# Design review: a helical minibinder for Ferredoxin III

The site on bacterial Ferredoxin III posed a problem of mixed chemistry. Positively charged arginines and lysines lay among valines and stretches of loop, so a binder had to cover nonpolar surface while leaving the charged groups with either partners or access to water. The starting point was a three-helix minibinder of 63 residues.

Target sequence: MAEFVTGTTRGGAAWTPKFVESIDQKMCIGCGRCFKVCGRDVLELIGITEDGDIVDAFDDEAEKKVMSVKNAGNCIGCESCGKVCSKNCITHLPQAA

Starting binder sequence: SELEEKFIDLLGEVNKLAKEKDKPDLAREAAIMFVEGMDSGKKEEYFKKGIDMLEEILKELQQ

Predicted structure:
Amino acid sequence: MAEFVTGTTRGGAAWTPKFVESIDQKMCIGCGRCFKVCGRDVLELIGITEDGDIVDAFDDEAEKKVMSVKNAGNCIGCESCGKVCSKNCITHLPQAA
Amino acid sequence: SELEEKFIDLLGEVNKLAKEKDKPDLAREAAIMFVEGMDSGKKEEYFKKGIDMLEEILKELQQ
């Protein structure tokens, strides 16, 4: 029995996708590179106010912009978002089968 | 790098338009080229291929 969800490459080799688990928002600089490479509506840029409240990323009250996991279920485990993140903010884990 | 940034920007543009047309997987093979380029260290080879794919897809999306 496979321990984790697996996929098959185009050439027929097995691989184990690693799905987005979390984003370290303390390290995130809001650059948007991960959002650009993810085409599956998994991520969303949000704003954090001085008081720590979540607002629209472009709200005047936002003190910083950070990436957030919006639709984790859309993730296919390609890890592109991790590869582009210069701050290494994004954690990926395989999913139990 | 300049090639990496071009790839990321183009991938973002294609993904945006593909989502608008309800075709979210159109750039999947190009995204694989990005991962392979980053993992292999053969960035010029893989990123050029991915960019060619994305430019073709973008042309189709804009018809």

All structures and binding effects described here came from prediction, and none from measurement.

In the starting model, the binder's first helix laid Ile8 and Leu11 against target Val37, while its Glu4 and Glu5 paired with target Arg33 and its Asp9 with target Lys36. The second helix reached from target Arg10 to target Lys83 and Val84. Each mutant was compared with the reference, meaning the best design up to that point, and every change was made in the binder.

## The first helix and the target surface from Arg33 to Arg40

The N15H change was predicted to improve binding greatly. Binder Asn15, in the first helix, had hydrogen-bonded to the backbone of target Lys36 and Val37 and rested on Gly39. Histidine gave up those bonds and lay against target Gly39, Arg40 and Ile76, a loop surface that may have suited a flat ring better than a small amide.

The whole binder also shifted. Its Glu5 gained a salt bridge to target Lys36, and its Lys16 and Lys19 settled against target Gly39 and Arg40, respectively. Binder Asp25 lost its bridge to Arg40, and binder Phe34 and Val35 left target Lys83 and Ser80. The gain could therefore have come from the new placement as well as from the ring. This mutant became the reference.

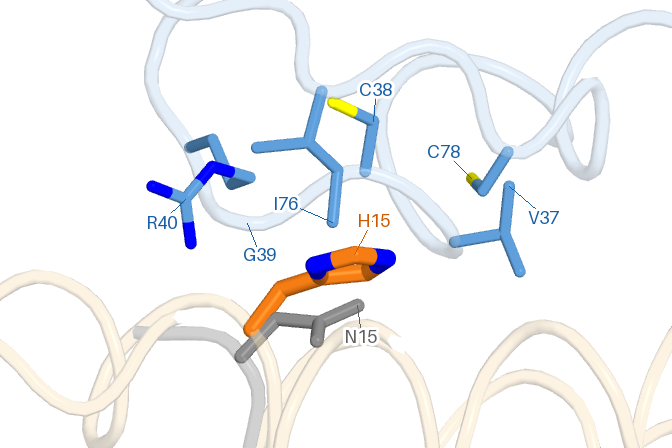
N15H near target Gly39, Arg40 and Ile76, with the old binder overlaid on the new pose, the old side chain in gray, the new one in orange and target residues in blue. Here and below, any dashes link polar atoms that lie close in one sampled model; a bond that most other predictions lack is treated as absent in the text.

Farther along that helix, K19S was predicted to impair binding. Binder Lys19 had lain against target Arg40 and Asn74, whereas serine only grazed Arg40. Lysine offers a long run of methylene groups as well as a charge, and serine was probably too short to replace that surface. The reference kept its lysine.

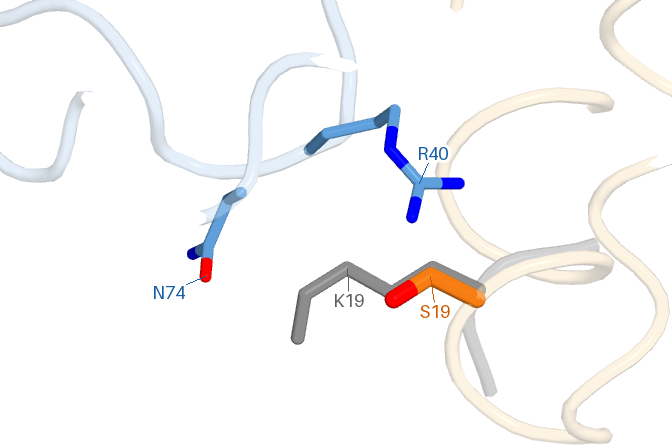
K19S beside target Arg40 and Asn74.

The G12S mutant was also expected to bind less well and was set aside. Binder Gly12 had made only glancing contact with target Lys36, Val37 and Gly39. Serine added a hydrogen bond to the Lys36 backbone and pressed against Val37. That these additions did not pay suggested a tight spot, where even a small side chain could hinder the close approach of the helix.

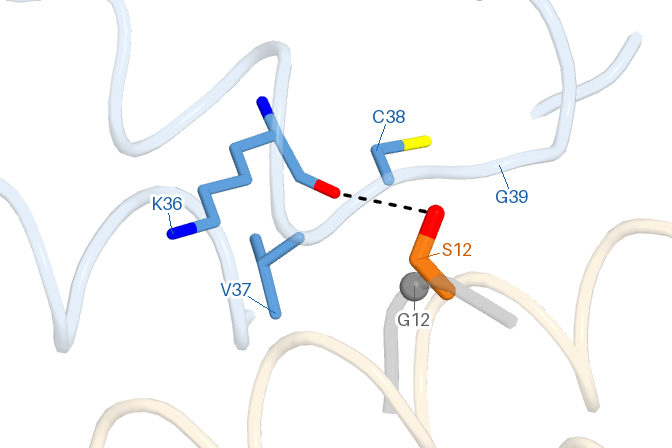
G12S next to target Lys36, Val37, Cys38 and Gly39.

E4N, near the binder's amino terminus, impaired predicted binding. Binder Glu4 had formed a salt bridge with target Arg33. The shorter, neutral asparagine found no lasting partner, and the binder took up a different pose. The charge pair may have helped to position this end of the helix, and Glu4 was retained.

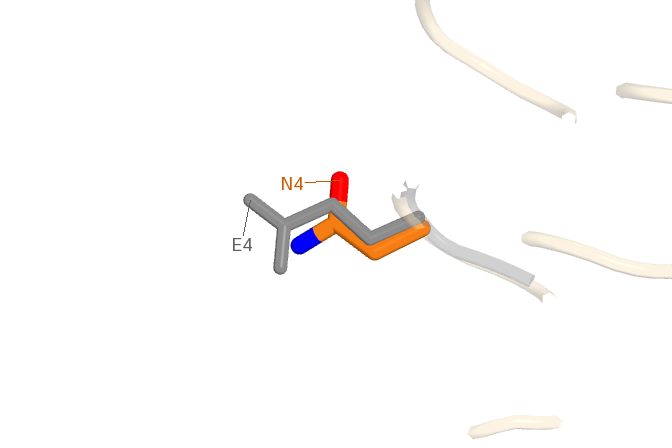
E4N, with the old binder overlaid on the new pose and no target residue near enough to be drawn.

With L11I, binding was predicted to suffer severely. Binder Leu11 had rested on target Val37, but the mutant could not be placed on the target with confidence, so its contacts were unknown. Isoleucine matches leucine in size yet branches closer to the backbone, which may have spoiled the fit or strained the helix. Leucine stayed.

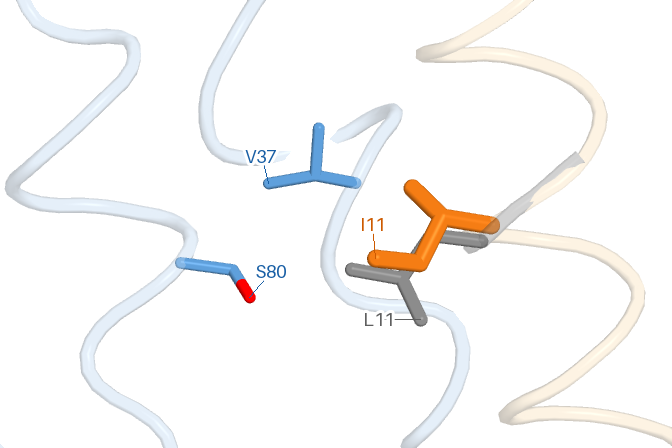
L11I with target Val37 and Ser80.

## Around target Arg10 and Trp15

The E60D change left predicted binding about the same. Binder Glu60, in the third helix, had formed a salt bridge with target Arg10, and the shorter aspartate held no consistent contact. Meanwhile, target Thr9 exchanged binder Glu29 for Ile32 as a neighbor. The bridge seemed dispensable, perhaps because exposed charges are already well served by water. The change was not adopted.

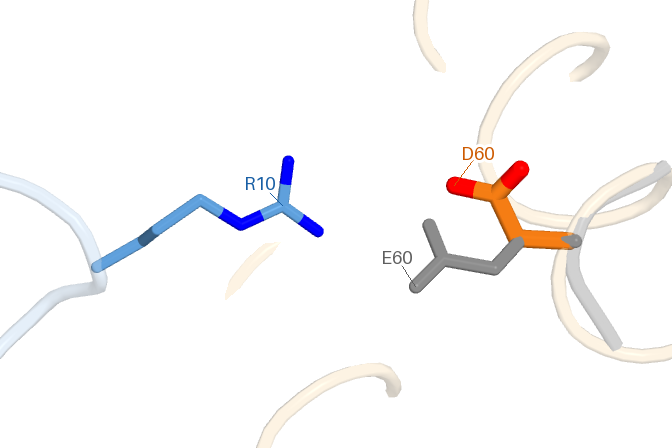
E60D and target Arg10.

In the second helix, E29D made no appreciable difference to predicted binding. Binder Glu29 had lain against target Thr9 and Arg10 and hydrogen-bonded to the Arg10 backbone. Aspartate lost touch with Thr9 but preserved the Arg10 interactions, which apparently sufficed in this setting. The reference was unchanged.

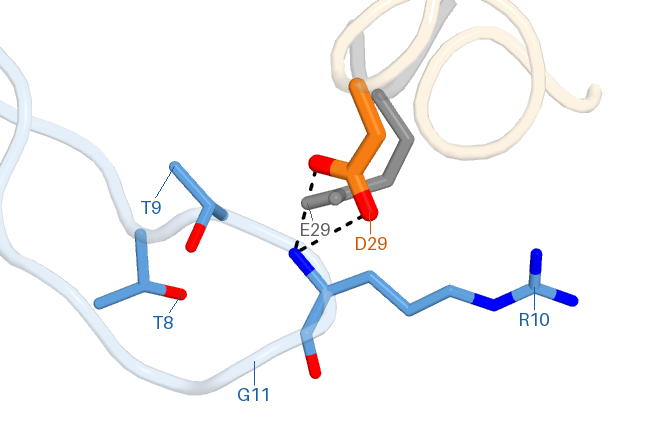
E29D alongside target Thr8, Thr9, Arg10 and Gly11.

R28A, at the adjacent position, was predicted to improve binding. Binder Arg28 had rested on Trp15 in a target strand, and alanine still did so. Nearby, binder Asp25 and Leu26 came into contact with target Arg10, and binder Glu29 moved its hydrogen bond from the backbone of Arg10 to that of Gly11. Removing a bulky cation near a target arginine plausibly eased crowding or repulsion and let the helix settle. The mutant, carrying N15H and R28A, became the reference.

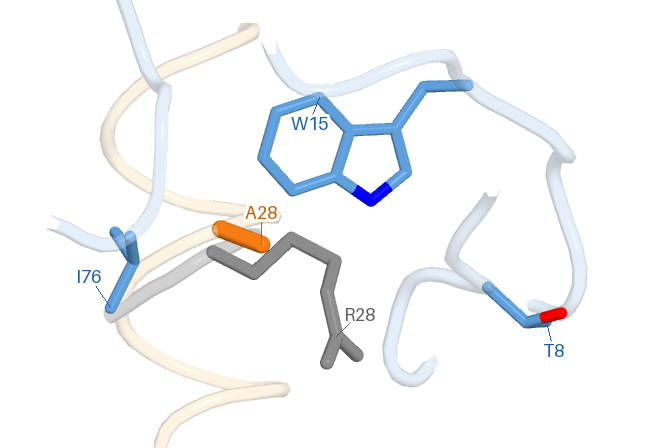
R28A near target Thr8, Trp15 and Ile76.

E29D was then made in this new background, where it was predicted to impair binding. Here binder Glu29 had touched target Thr9, formed a salt bridge with Arg10 and hydrogen-bonded to the Gly11 backbone. Aspartate kept the salt bridge but lost Thr9 and bonded to the Arg10 backbone instead, while binder Asp25 came away from Arg10. The extra reach of glutamate seemed to matter more once Ala28 was present, showing that a change tolerated in one background need not be tolerated in the next. Glu29 remained.

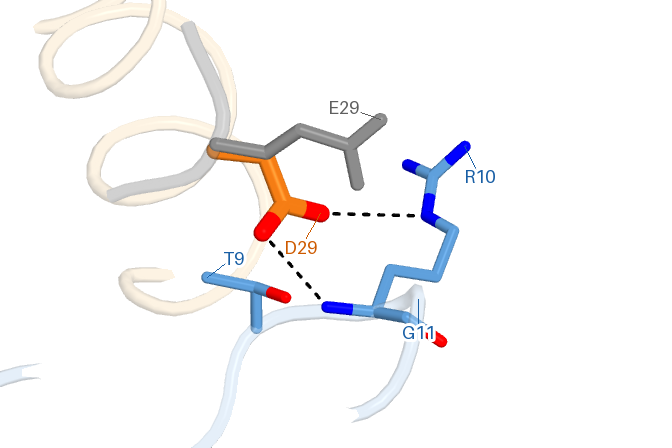
E29D in the Ala28 background, with target Thr9, Arg10 and Gly11.

For D25A, predicted binding was essentially unchanged, and the mutant was not carried forward. Binder Asp25, early in the second helix, had leaned on target Arg10 without forming a salt bridge, and alanine made the same kind of contact. The carboxylate apparently contributed little there.

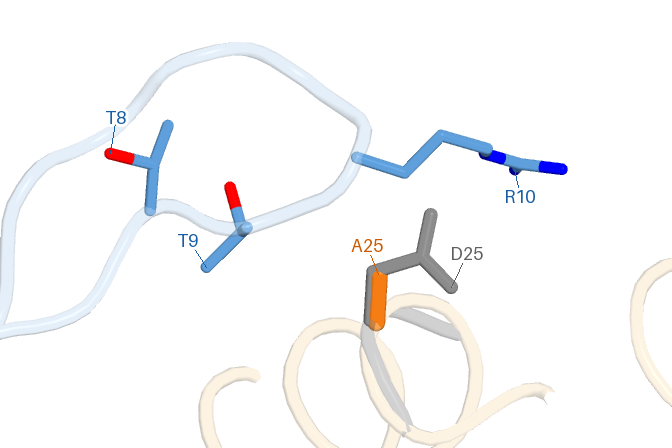
D25A beside target Thr8, Thr9 and Arg10.

## The first helix opposite target Gly39 and Arg40

K19I was predicted to impair binding sharply. Binder Lys19 had spanned target Arg40 and Asn74, while the isoleucine mutant yielded no reliable bound model. If lysine had offered only nonpolar surface, isoleucine might have substituted. The result suggested that an unbranched shape, a polar tip or both mattered at this site. The change was dropped.

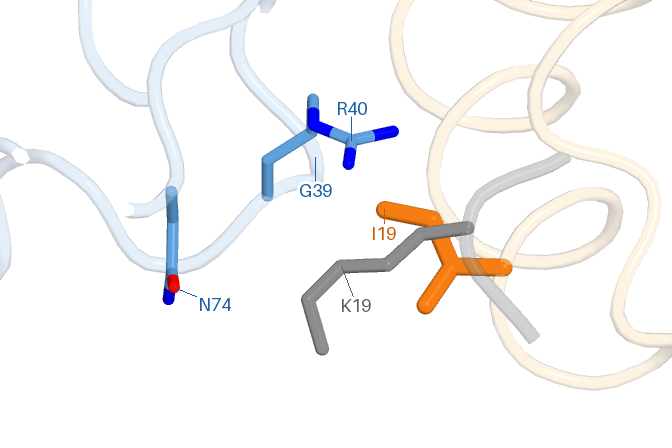
K19I with target Gly39, Arg40 and Asn74.

K19R was likewise expected to weaken binding, though less drastically. Arginine at this binder position still lay against target Arg40 but lost Asn74, and binder Glu29 lost its hydrogen bond to target Gly11. Length and positive charge were evidently not enough. Taken with the serine and isoleucine mutants, this pointed to a preference for the slender, flexible chain of lysine, which stayed in the reference.

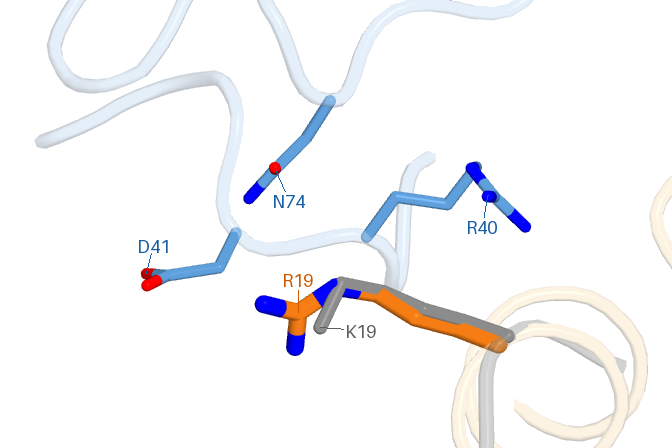
K19R near target Arg40, Asp41 and Asn74.

The G12I change brought a large predicted loss of binding and was discarded. Binder Gly12 had sat in light contact with target Lys36, Val37 and Gly39, and no dependable pose emerged with isoleucine in its place. The penalty grew from serine to isoleucine, as would be expected if this position had almost no room for a side chain.

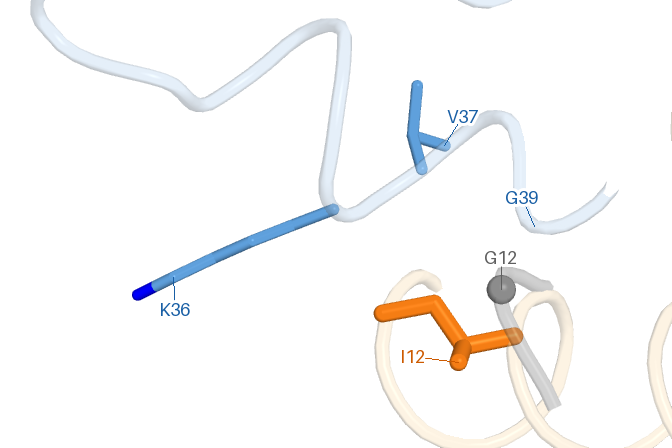
G12I facing target Lys36, Val37 and Gly39.

## The second and third helices

Predicted binding was greatly impaired by E29M. Binder Glu29 had engaged target Thr9, the charge of Arg10 and the backbone of Gly11, whereas the mutant's placement was too uncertain to interpret. Methionine has similar length but no charge and is a poor hydrogen-bond acceptor. Since aspartate had done much less harm, the carboxylate appeared to be the main requirement, with reach secondary. Glutamate was kept.

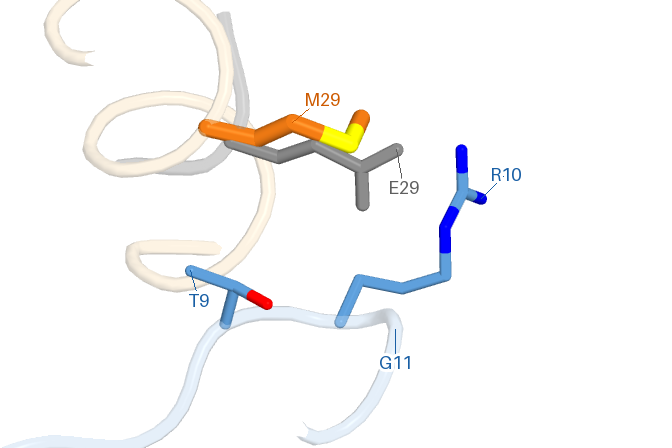
E29M, overlaid on the reference pose, with target Thr9, Arg10 and Gly11.

A31G was predicted neither to improve nor to impair binding noticeably. Binder Ala31, in the second helix, had rested on target Cys78, and glycine only brushed Cys78 and Ser80. Binder Asp39 gained contact with target Lys83, while binder Asp25 left target Arg10 and binder Glu29 lost its bond to target Gly11. Either the methyl group added little or these shifts offset one another. The reference retained alanine.

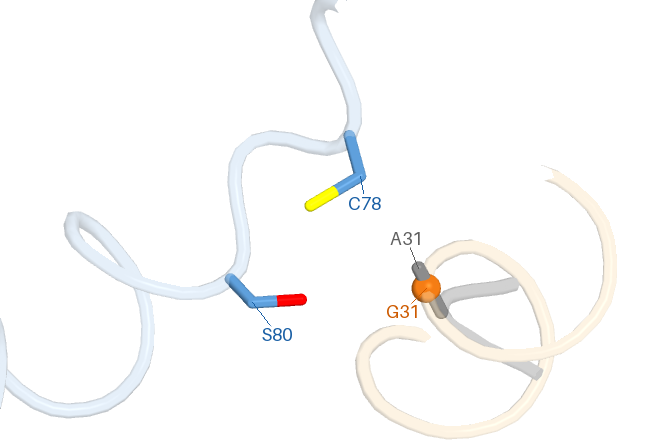
A31G next to target Cys78 and Ser80.

The L54S mutant was predicted to improve binding and became the reference. Neither leucine nor serine at this third-helix position made sustained contact with the target. Elsewhere, binder Glu29 lost its bond to target Gly11 and binder Phe34 left target Val37, so the contacts did not explain the gain. An indirect effect on the arrangement of the helices was possible. This result, like A31G, also argued against the Gly11 bond being essential.

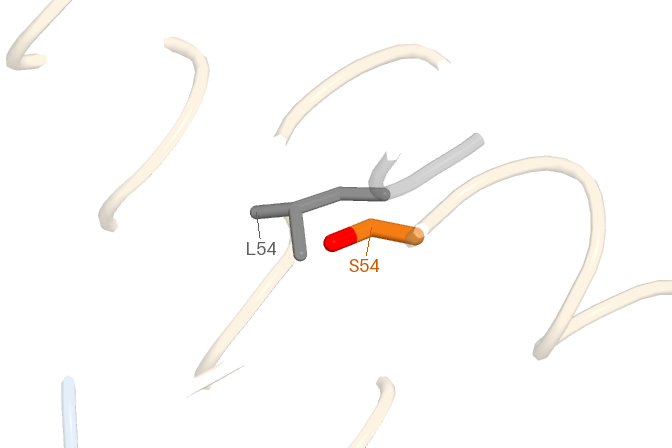
L54S, with no target residue near enough to be drawn.

## The assembled interface

The best design overall combined N15H, R28A and L54S. It was predicted to bind far better than the starting binder, and its interface was modelled with confidence.

Final binder sequence: SELEEKFIDLLGEVHKLAKEKDKPDLAAEAAIMFVEGMDSGKKEEYFKKGIDMSEEILKELQQ

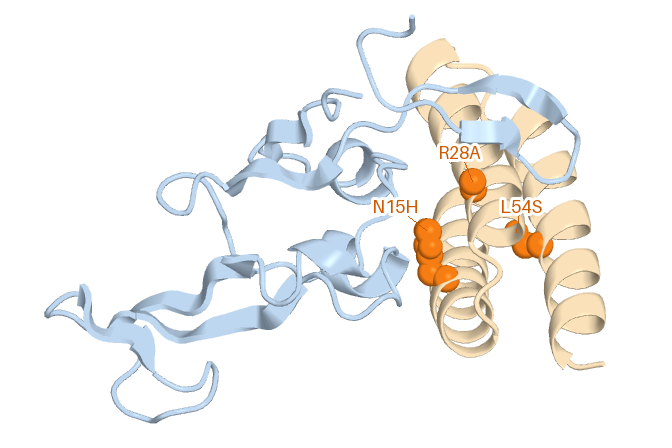
The final complex, with the target in pale blue, the binder in pale orange and the side chains changed by N15H, R28A and L54S as orange spheres.

## What the target asked of a binder

On the first helix, the predictions favored a close fit against target Lys36 through Arg40. That meant binder Leu11 on Val37, glycine at position 12, the ring of His15 over Gly39, Arg40 and Ile76, and Lys19 along Arg40 and Asn74. They also favored acidic Glu4 opposite target Arg33.

On the second helix, they favored a small residue at binder position 28, against target Trp15, and a carboxylate at position 29, preferably glutamate, for target Arg10. Binder positions 25, 31 and 60 tolerated the smaller residues tried. Serine was preferred to leucine at position 54, for reasons that remained unclear.

Other parts of the modelled interface were never varied, so their side-chain preferences stayed open. These included binder Glu5, Ile8 and Asp9 on the target helix bearing Arg33, Lys36 and Val37, and binder Phe34, Val35, Met38 and Asp39 on the helix bearing Ser80, Lys83 and Val84.

The predictions argued most strongly against isoleucine at binder positions 11, 12 and 19, and against replacing the acid at position 29 with a nonpolar side chain.